# A nanobody against a DksA C4-type domain-containing protein

The surface this nanobody covered on its target, a DksA C4-type domain-containing protein, was mostly helical, with leucine, isoleucine and aromatic side chains lying among charged ones. All three CDR loops reached it, along with a little of the framework.

Target sequence: MMSELEQLKEDICMKSFGRSRNLALAAGQCVKCGTYDLDFRDEPSQREYKLTVWCQSCQDDFFGLGSDGEIAWEEDED

Starting nanobody: QVQLQESGGGLVQAGGSLRLSCAASGSILRFPMVGWYRQAPGKQREFVAISFFGHVDQAGSVKGRFTISRDNAKNTVYLQMNSLEPEDTAVYYCNVARYNEEYWGQGTQVTVSA

This is the structural model for those sequences.
Amino acid sequence: MMSELEQLKEDICMKSFGRSRNLALAAGQCVKCGTYDLDFRDEPSQREYKLTVWCQSCQDDFFGLGSDGEIAWEEDED
Amino acid sequence: QVQLQESGGGLVQAGGSLRLSCAASGSILRFPMVGWYRQAPGKQREFVAISFFGHVDQAGSVKGRFTISRDNAKNTVYLQMNSLEPEDTAVYYCNVARYNEEYWGQGTQVTVSA
């Protein structure tokens, strides 16, 4: 049985990306862009997929990282 | 490594409003999941509100009454609580997650009198 929190994550993904988070996770798919190409740079990125269900590229966009995993031009706030 | 501190709780009459704050020692903007939970005496901790990918929603029991938001300049997450009812009485906790790791604050007491 899916908890209320898990249902809201599903609902948010459906509204935001037009894609089921649960089905994308089960299929090895990025919930945001839809790619099945899930090649992760490192172990933290693999863990992040379990939370956000995003491929490496979508994670990089959110965290402000370049393709090499380094902080891109956009500054992070401390 | 991330420290969270809630504040803004207190005693309020039914129908009143409170704004809770959650100050972070690191940047809260880099967390895909930010949320608020609550725990009343003798009950299990329950979900209240979430910001997931920057999109917000609330538990059904507080829908339309509670709103989660952020202030980037202050590195702070808020929970605006309106139309408070006695059943909202609880300790409220903020929570953040990234890389599938969660961080919790110490909690702030909210008491709503009839």

Residues are numbered sequentially along each chain, not by an antibody scheme. Every structure and binding change here came from a computer prediction of the interface, and none was measured. Each trial was built on the current lead, the best design up to that point, and compared with it.

## The N-terminal helix

Trial 1 changed the binder's Ala59 to Trp in CDR2, where the alanine had only grazed target Glu4. The variant's predicted affinity came out far behind the starting design's. No reliable pose emerged, so the cause is uncertain, but an indole may be too bulky this close to the helix.

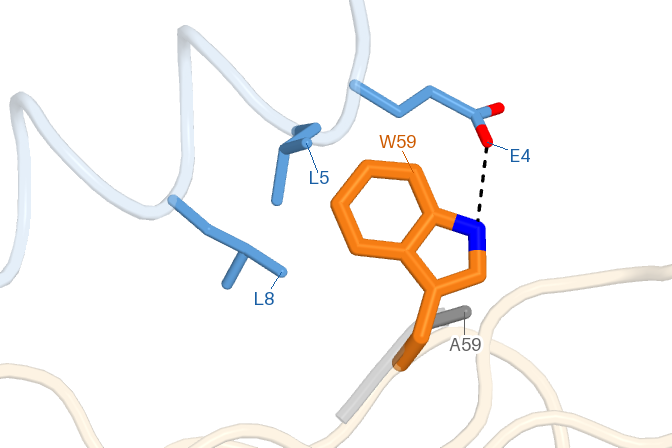
Ala59 to Trp near target Glu4, Leu5 and Leu8, with the old side chain gray, the new one orange and target residues blue. The close-ups each come from a single predicted structure, whose polar contacts are dashed; the text follows the consensus of the predictions, so the two can differ.

Trial 2 changed Met33 to Glu in CDR1. The methionine had lightly brushed target Lys9 and Leu51. With the glutamate in place, the modelled binder fell far short of the current lead. Glu33 formed a salt bridge with Lys9, but the pose shifted, and the binder's Pro32 and Phe53 lost target Phe62 and Phe17, respectively. The ion pair probably could not pay for putting a charge beside a hydrophobic surface.

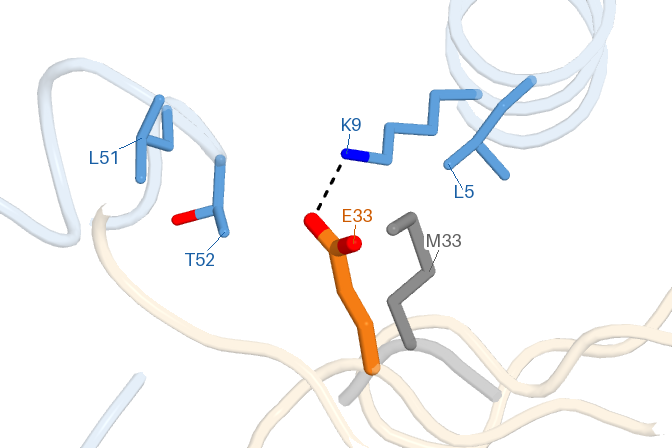
Met33 to Glu, with target Leu5, Lys9, Leu51 and Thr52.

## The aromatic patch and the Arg47 helix

Trial 3 combined Phe53 to Leu in CDR2 with Tyr99 to Gly in CDR3. Phe53 had rested on target Phe17, Thr52 and Trp54. Tyr99 had lain against target Pro44, Glu48 and Phe63, with backbone hydrogen bonds to Arg47 and Glu48. The predicted hold on the target was looser. Leu53 kept all three partners, while Gly99 kept only the bond to Glu48. That points toward the missing ring and a floppier CDR3, though the changes were not separated.

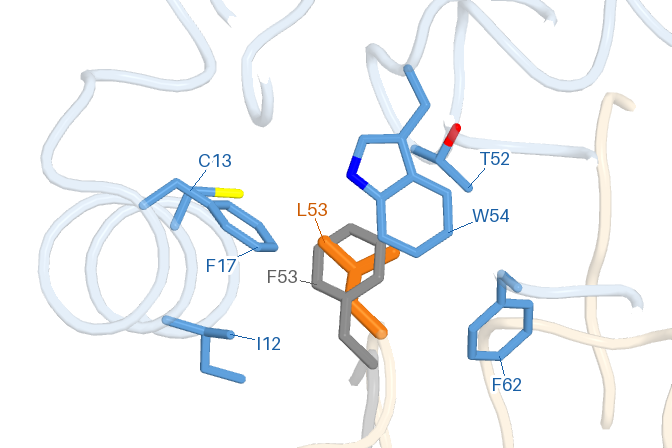
Phe53 to Leu, with target Phe17, Thr52, Trp54 and their neighbors.

Trial 4 made three changes: Phe52 to Tyr, Tyr99 to Phe and Asn100 to Thr. Phe52, in CDR2, had contacted target Lys9 and Ile12, Tyr99 sat as just described, and Asn100 had touched target Arg47 and Leu51. The computed effect on binding was strongly unfavorable. The complex had no dependable pose, leaving no contacts to show which change mattered.

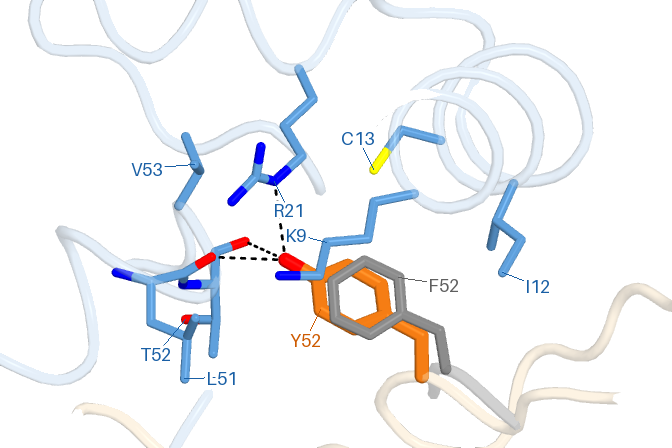
Phe52 to Tyr, with target Lys9, Ile12, Arg21, Leu51 and nearby residues.

Trial 5 changed Arg30 to Leu in CDR1, replacing a residue that had formed a salt bridge with Asp76 in the target's acidic tail. This lowered the predicted affinity. Leu30 settled on target Phe63 instead, while the binder's Pro32, Phe53 and Tyr99 each lost an aromatic partner. In this background, the new hydrophobic contact apparently did not cover those losses and the broken salt bridge.

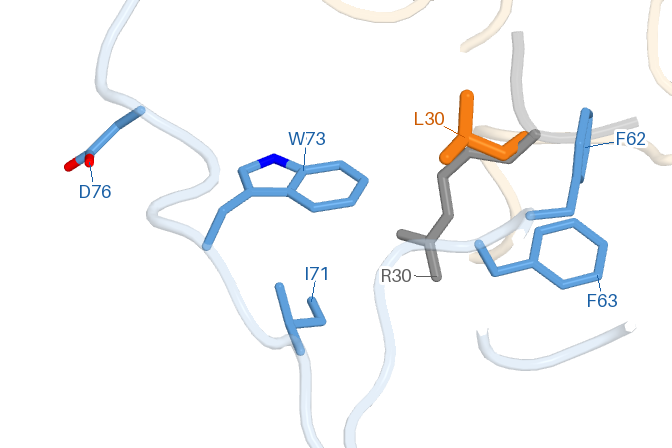
Arg30 to Leu, with target Phe62, Phe63, Trp73 and Asp76.

Trial 6 tested Tyr99 to Phe alone, taking the hydroxyl off the ring that had met target Pro44, Glu48 and Phe63. Set against the current lead, its predicted affinity came out far behind. Phe99 touched only target Leu51, and both backbone hydrogen bonds were gone. The loss seemed to come from CDR3 seating differently, which need not mean the hydroxyl itself was essential.

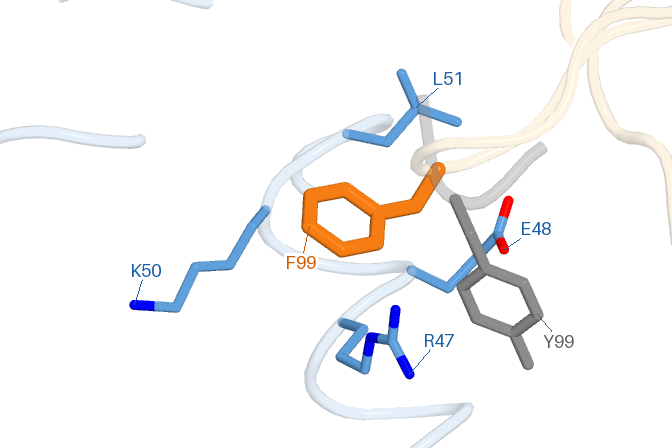
Tyr99 to Phe, with the old binder laid onto the new pose and target Arg47, Glu48, Lys50 and Leu51 drawn.

Trial 7 brought together Arg30 to Leu, Phe53 to Leu and Tyr99 to Phe. The old residues had engaged, in turn, the target's Asp76, its patch around Phe17 and Trp54, and its stretch from Pro44 to Glu48 along with Phe63. This binder was predicted to outbind the current lead and replaced it, carrying all three changes forward.

Leu30 lay on target Phe63, and Leu53 kept its predecessor's partners. This time Phe99 held target Pro44 and both backbone hydrogen bonds, while the binder's Phe52 also reached target Arg21. Each change had appeared in a losing variant, so they probably depended on one another, perhaps by letting the three loops settle together.

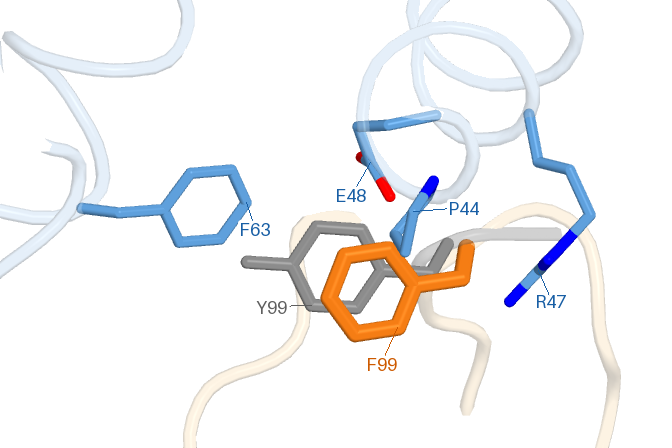
Tyr99 to Phe, with target Pro44, Arg47, Glu48 and Phe63.

## The outer flank of CDR2

Trial 8 changed Val56 to Thr, at a binder position with no consistent target contact. The modelled grip was neither tighter nor looser, and the change was not kept. Thr56 also stayed clear of the target, which likely explains the tie, although the binder's Phe99 picked up side contact with target Arg47.

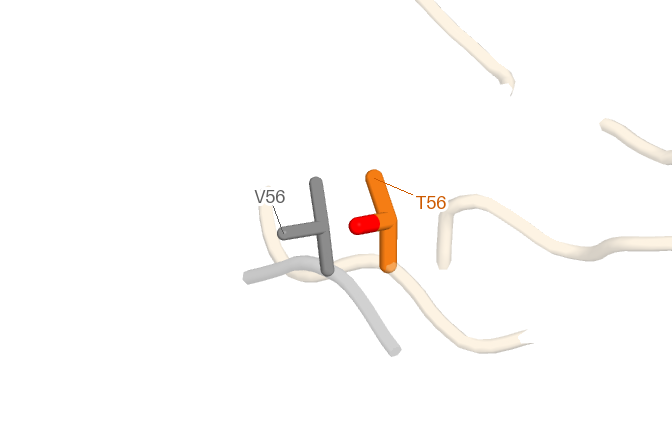
Val56 to Thr, with no target residue close enough to draw.

Trial 9 changed the binder's Gln58 to Glu, another position without a lasting partner. The predicted effect on binding was essentially nil, so the current lead stayed. Glu58 found no partner either, and its charge presumably faced solvent.

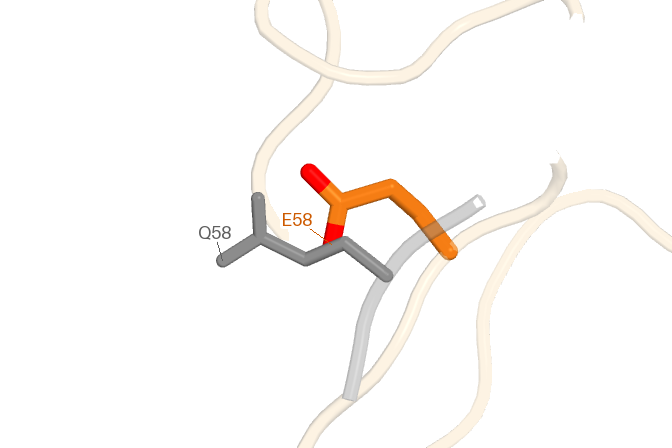
Gln58 to Glu, with no target residue near enough to show.

## The hydrophobic center and its borders

Trial 10 paired Phe52 to Leu with Phe99 to Trp. Phe52 had spanned target Lys9, Ile12, Arg21 and Leu51, while Phe99 had covered target Pro44 and made the two backbone bonds. The pair sharply lowered predicted affinity. Leu52 reached only Lys9, and Trp99 leaned on Arg47 without those bonds. Leucine may have been too small for one site and tryptophan too large for the other, but either could account for the drop.

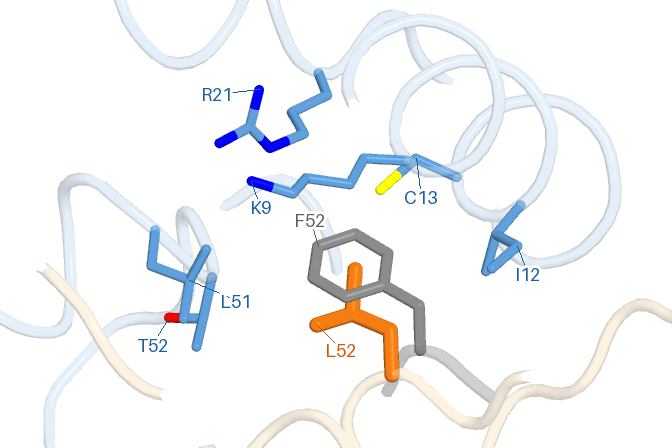
Phe52 to Leu, with target Lys9, Ile12, Arg21, Leu51 and their neighbors.

Trial 11 changed the binder's Leu30 to Trp, where the leucine had rested on target Phe63. The variant's computed affinity came out behind the current lead's. Trp30 still touched Phe63, so the extra bulk found no new partner, but the contacts did not explain the decline.

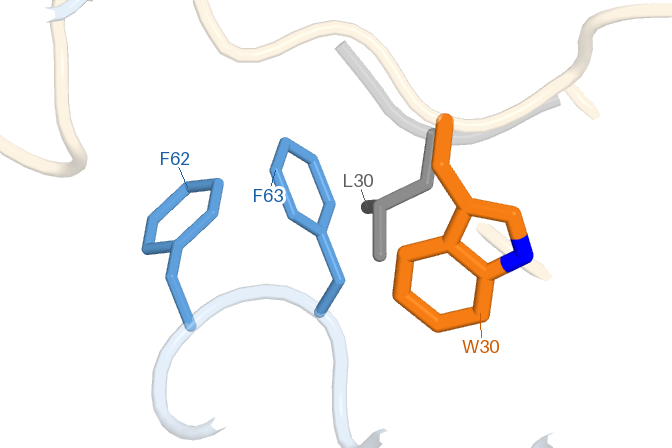
Leu30 to Trp, with target Phe62 and Phe63.

Trial 12 combined Leu30 to Ile with His55 to Ala. Leu30 had contacted target Phe63, and His55, in CDR2, had lain against target Ile12 and Ser16, hydrogen bonding to the serine. With both in place, the modelled binder outperformed the current lead, and both were carried forward. Ile30 kept Phe63, Ala55 kept only Ile12, and the binder's Phe99 gained contact with target Arg47. The Ser16 bond was evidently dispensable. A smaller residue may have eased the fit against the helix, though the gain could equally have come from the isoleucine.

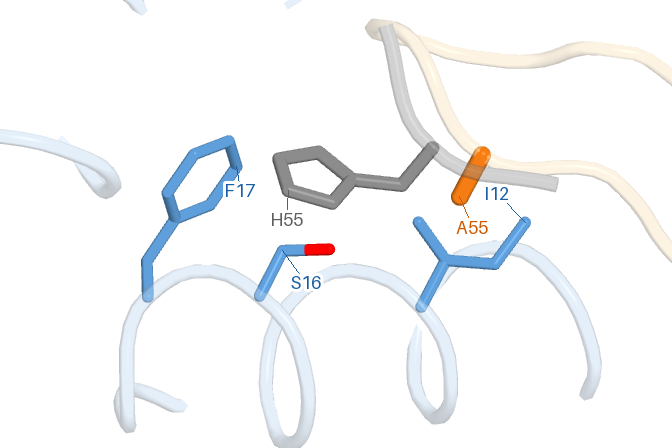
His55 to Ala, with target Ile12, Ser16 and Phe17.

Trial 13 changed Pro32 to Asn in CDR1, where the proline had nestled against target Thr52 and Phe63. The predicted hold was much looser, and no trustworthy pose was found. Proline both restrains a loop and offers a nonpolar surface, and asparagine plausibly gave up both advantages.

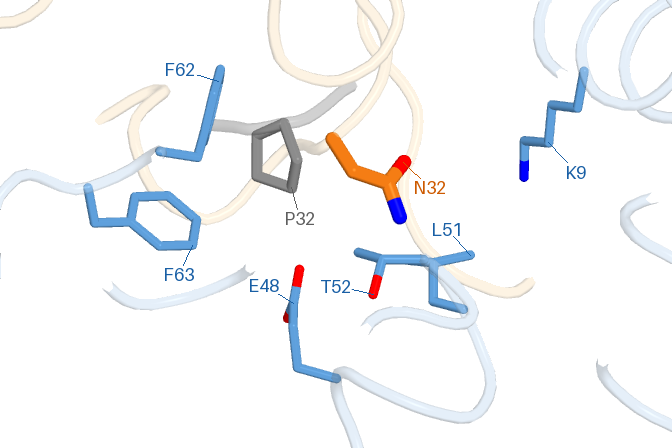
Pro32 to Asn, with target Leu51, Thr52, Phe62, Phe63 and nearby residues.

Trial 14 changed Leu53 to Ala, Asn100 to Arg and Glu101 to Ala. Leu53 had contacted target Phe17, Thr52 and Trp54, Asn100 had met target Arg47, Lys50 and Leu51, and Glu101 had formed a salt bridge with Arg47. The computed effect on binding was heavily unfavorable. Ala53 lost Thr52, Arg100 lost Leu51, and Ala101 no longer held the target. Removing an acid and adding a base beside Arg47 and Lys50 probably hurt, though the thinner packing at binder position 53 may have too.

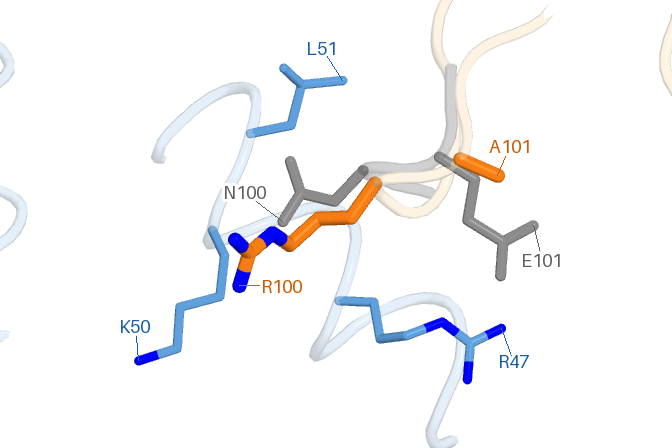
Asn100 to Arg and Glu101 to Ala, with target Arg47, Lys50 and Leu51.

Trial 15 changed the binder's Phe52 to Glu, replacing a ring that had sat among target Lys9, Ile12 and Arg21. Predicted affinity dropped steeply, and the binder had no convincing pose. Two basic neighbors might seem to invite an acid, but the site probably needed a broad nonpolar face against Ile12 and the long carbon chains of Lys9 and Arg21.

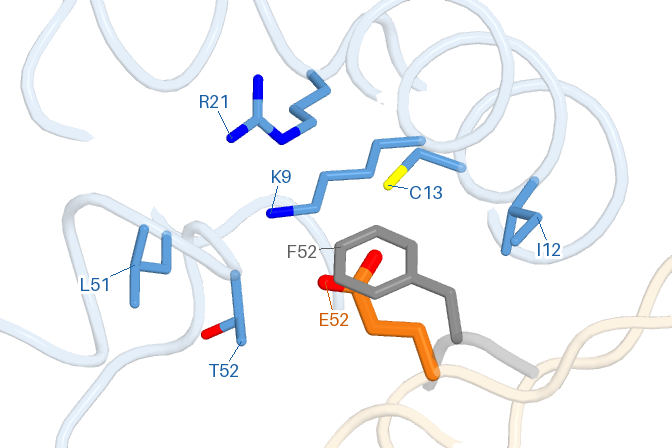
Phe52 to Glu, with target Lys9, Ile12, Arg21 and surrounding residues.

## Leu51 and the two ends of the interface

Trial 16 changed Leu53 to Ile, Asp57 to Asn and Asn100 to Asp. The old residues had touched, respectively, target Phe17, Thr52 and Trp54; target Leu8; and target Arg47, Lys50 and Leu51. The variant's predicted affinity came out far behind the current lead's. Ile53 traded Thr52 for Ile12, Asn57 stayed on Leu8, and Asp100 lost Leu51 without forming a salt bridge. As in trial 14, the binder's Met33 also left target Leu51, and its Arg98 left target Glu48. Poorer packing around Leu51 may underlie both results, though no single change was isolated.

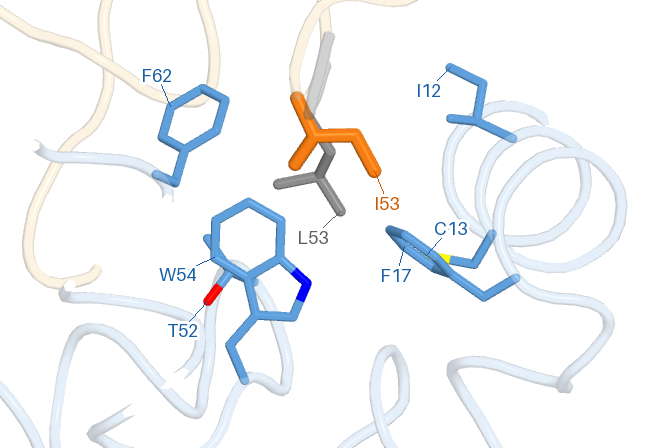
Leu53 to Ile, with target Ile12, Phe17, Thr52, Trp54 and their neighbors.

Trial 17 changed Ala97 to Val in CDR3, where the alanine had touched target Leu51. With valine there, the binder was predicted to outbind the current lead, and the change was kept. Val97 stayed on Leu51, while the binder's Phe52 gained that same leucine and its Met33 reached target Leu5. Two extra methyl groups likely filled space around Leu51, outweighing the contacts that Phe99 and Asn100 gave up with target Arg47 and Lys50.

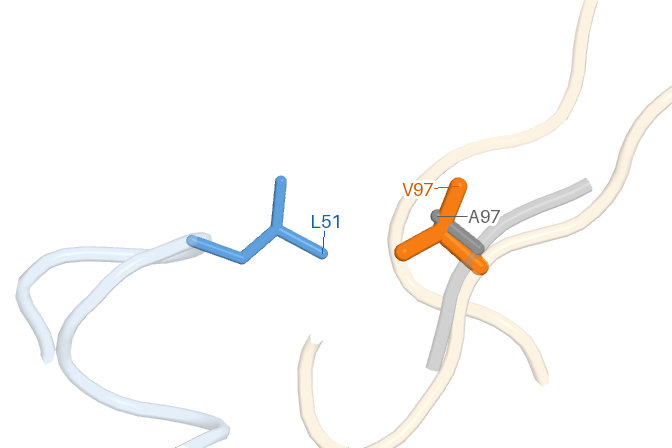
Ala97 to Val, with target Leu51.

Trial 18 changed Asp57 to Tyr, Gln58 to Glu and Phe99 to Tyr. Asp57 had rested on target Leu8, Gln58 had skimmed target Glu4 and Leu8, and Phe99 had contacted target Pro44 while bonding through its backbone to Arg47 and Glu48. The modelled hold was far looser. Tyr99 kept those contacts, Glu58 had no steady partner, and Tyr57 stayed on Leu8 and hydrogen bonded to Glu4. However, framework Phe47 lost target Leu5 and Leu8, and framework Gly60 lost its backbone bond to Glu4. Bulky Tyr57 may have pried the framework off the helix, although it was never tested alone.

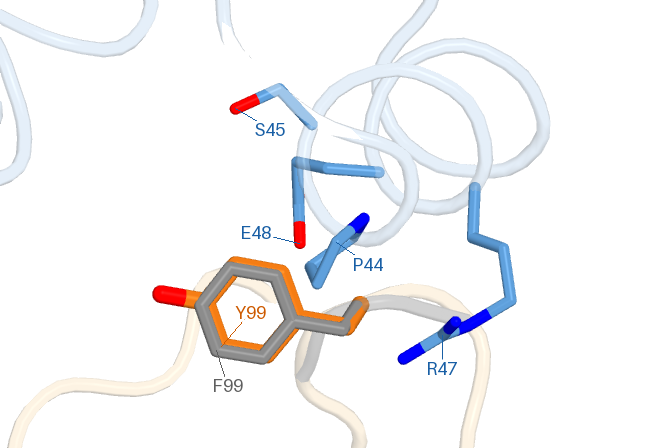
Phe99 to Tyr, with target Pro44, Ser45, Arg47 and Glu48.

## The whole interface

The best design was the one from trial 17. It had a confidently modelled interface and was predicted to bind far better than the start, from which it differed by Arg30 to Ile, Phe53 to Leu, His55 to Ala, Ala97 to Val and Tyr99 to Phe.

Final nanobody: QVQLQESGGGLVQAGGSLRLSCAASGSILIFPMVGWYRQAPGKQREFVAISFLGAVDQAGSVKGRFTISRDNAKNTVYLQMNSLEPEDTAVYYCNVVRFNEEYWGQGTQVTVSA

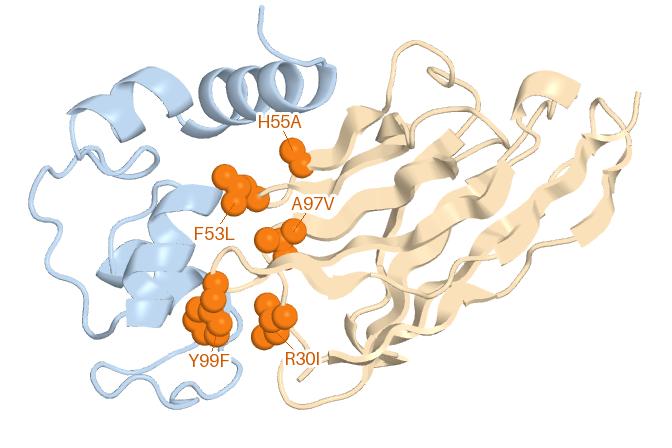
The whole final complex, with the target pale blue, the binder pale orange and the side chains that differ from the start as orange spheres.

The predictions favored a closely fitted nonpolar center. Target Leu51 was surrounded by the binder's Met33, Phe52, Val97 and Asn100, with Phe52 also covering target Lys9, Ile12 and Arg21. The target's aromatic residues suited compact hydrophobic partners: Ile30 and Pro32 on Phe63, and Leu53 on Phe17 and Trp54. Alanine was enough at binder position 55.

At one end, the favored designs kept framework Phe47 and CDR2 Ile50 on target Leu5, with Gly60 bonded to target Glu4. At the other, they kept a ring at binder position 99 on target Pro44, with its backbone bonds intact. In the final design, the binder's Arg98 and Glu101 also paired with target Glu48 and Arg47. Binder positions 56 and 58 tolerated conservative changes.

The predictions argued against acids at binder positions 33 and 52, even beside basic target residues, against asparagine in place of Pro32, and against tryptophan at 30 or 59. They favored preserving the packing across all three loops over adding an isolated polar bond, and changes that lost alone could still be favored in combination.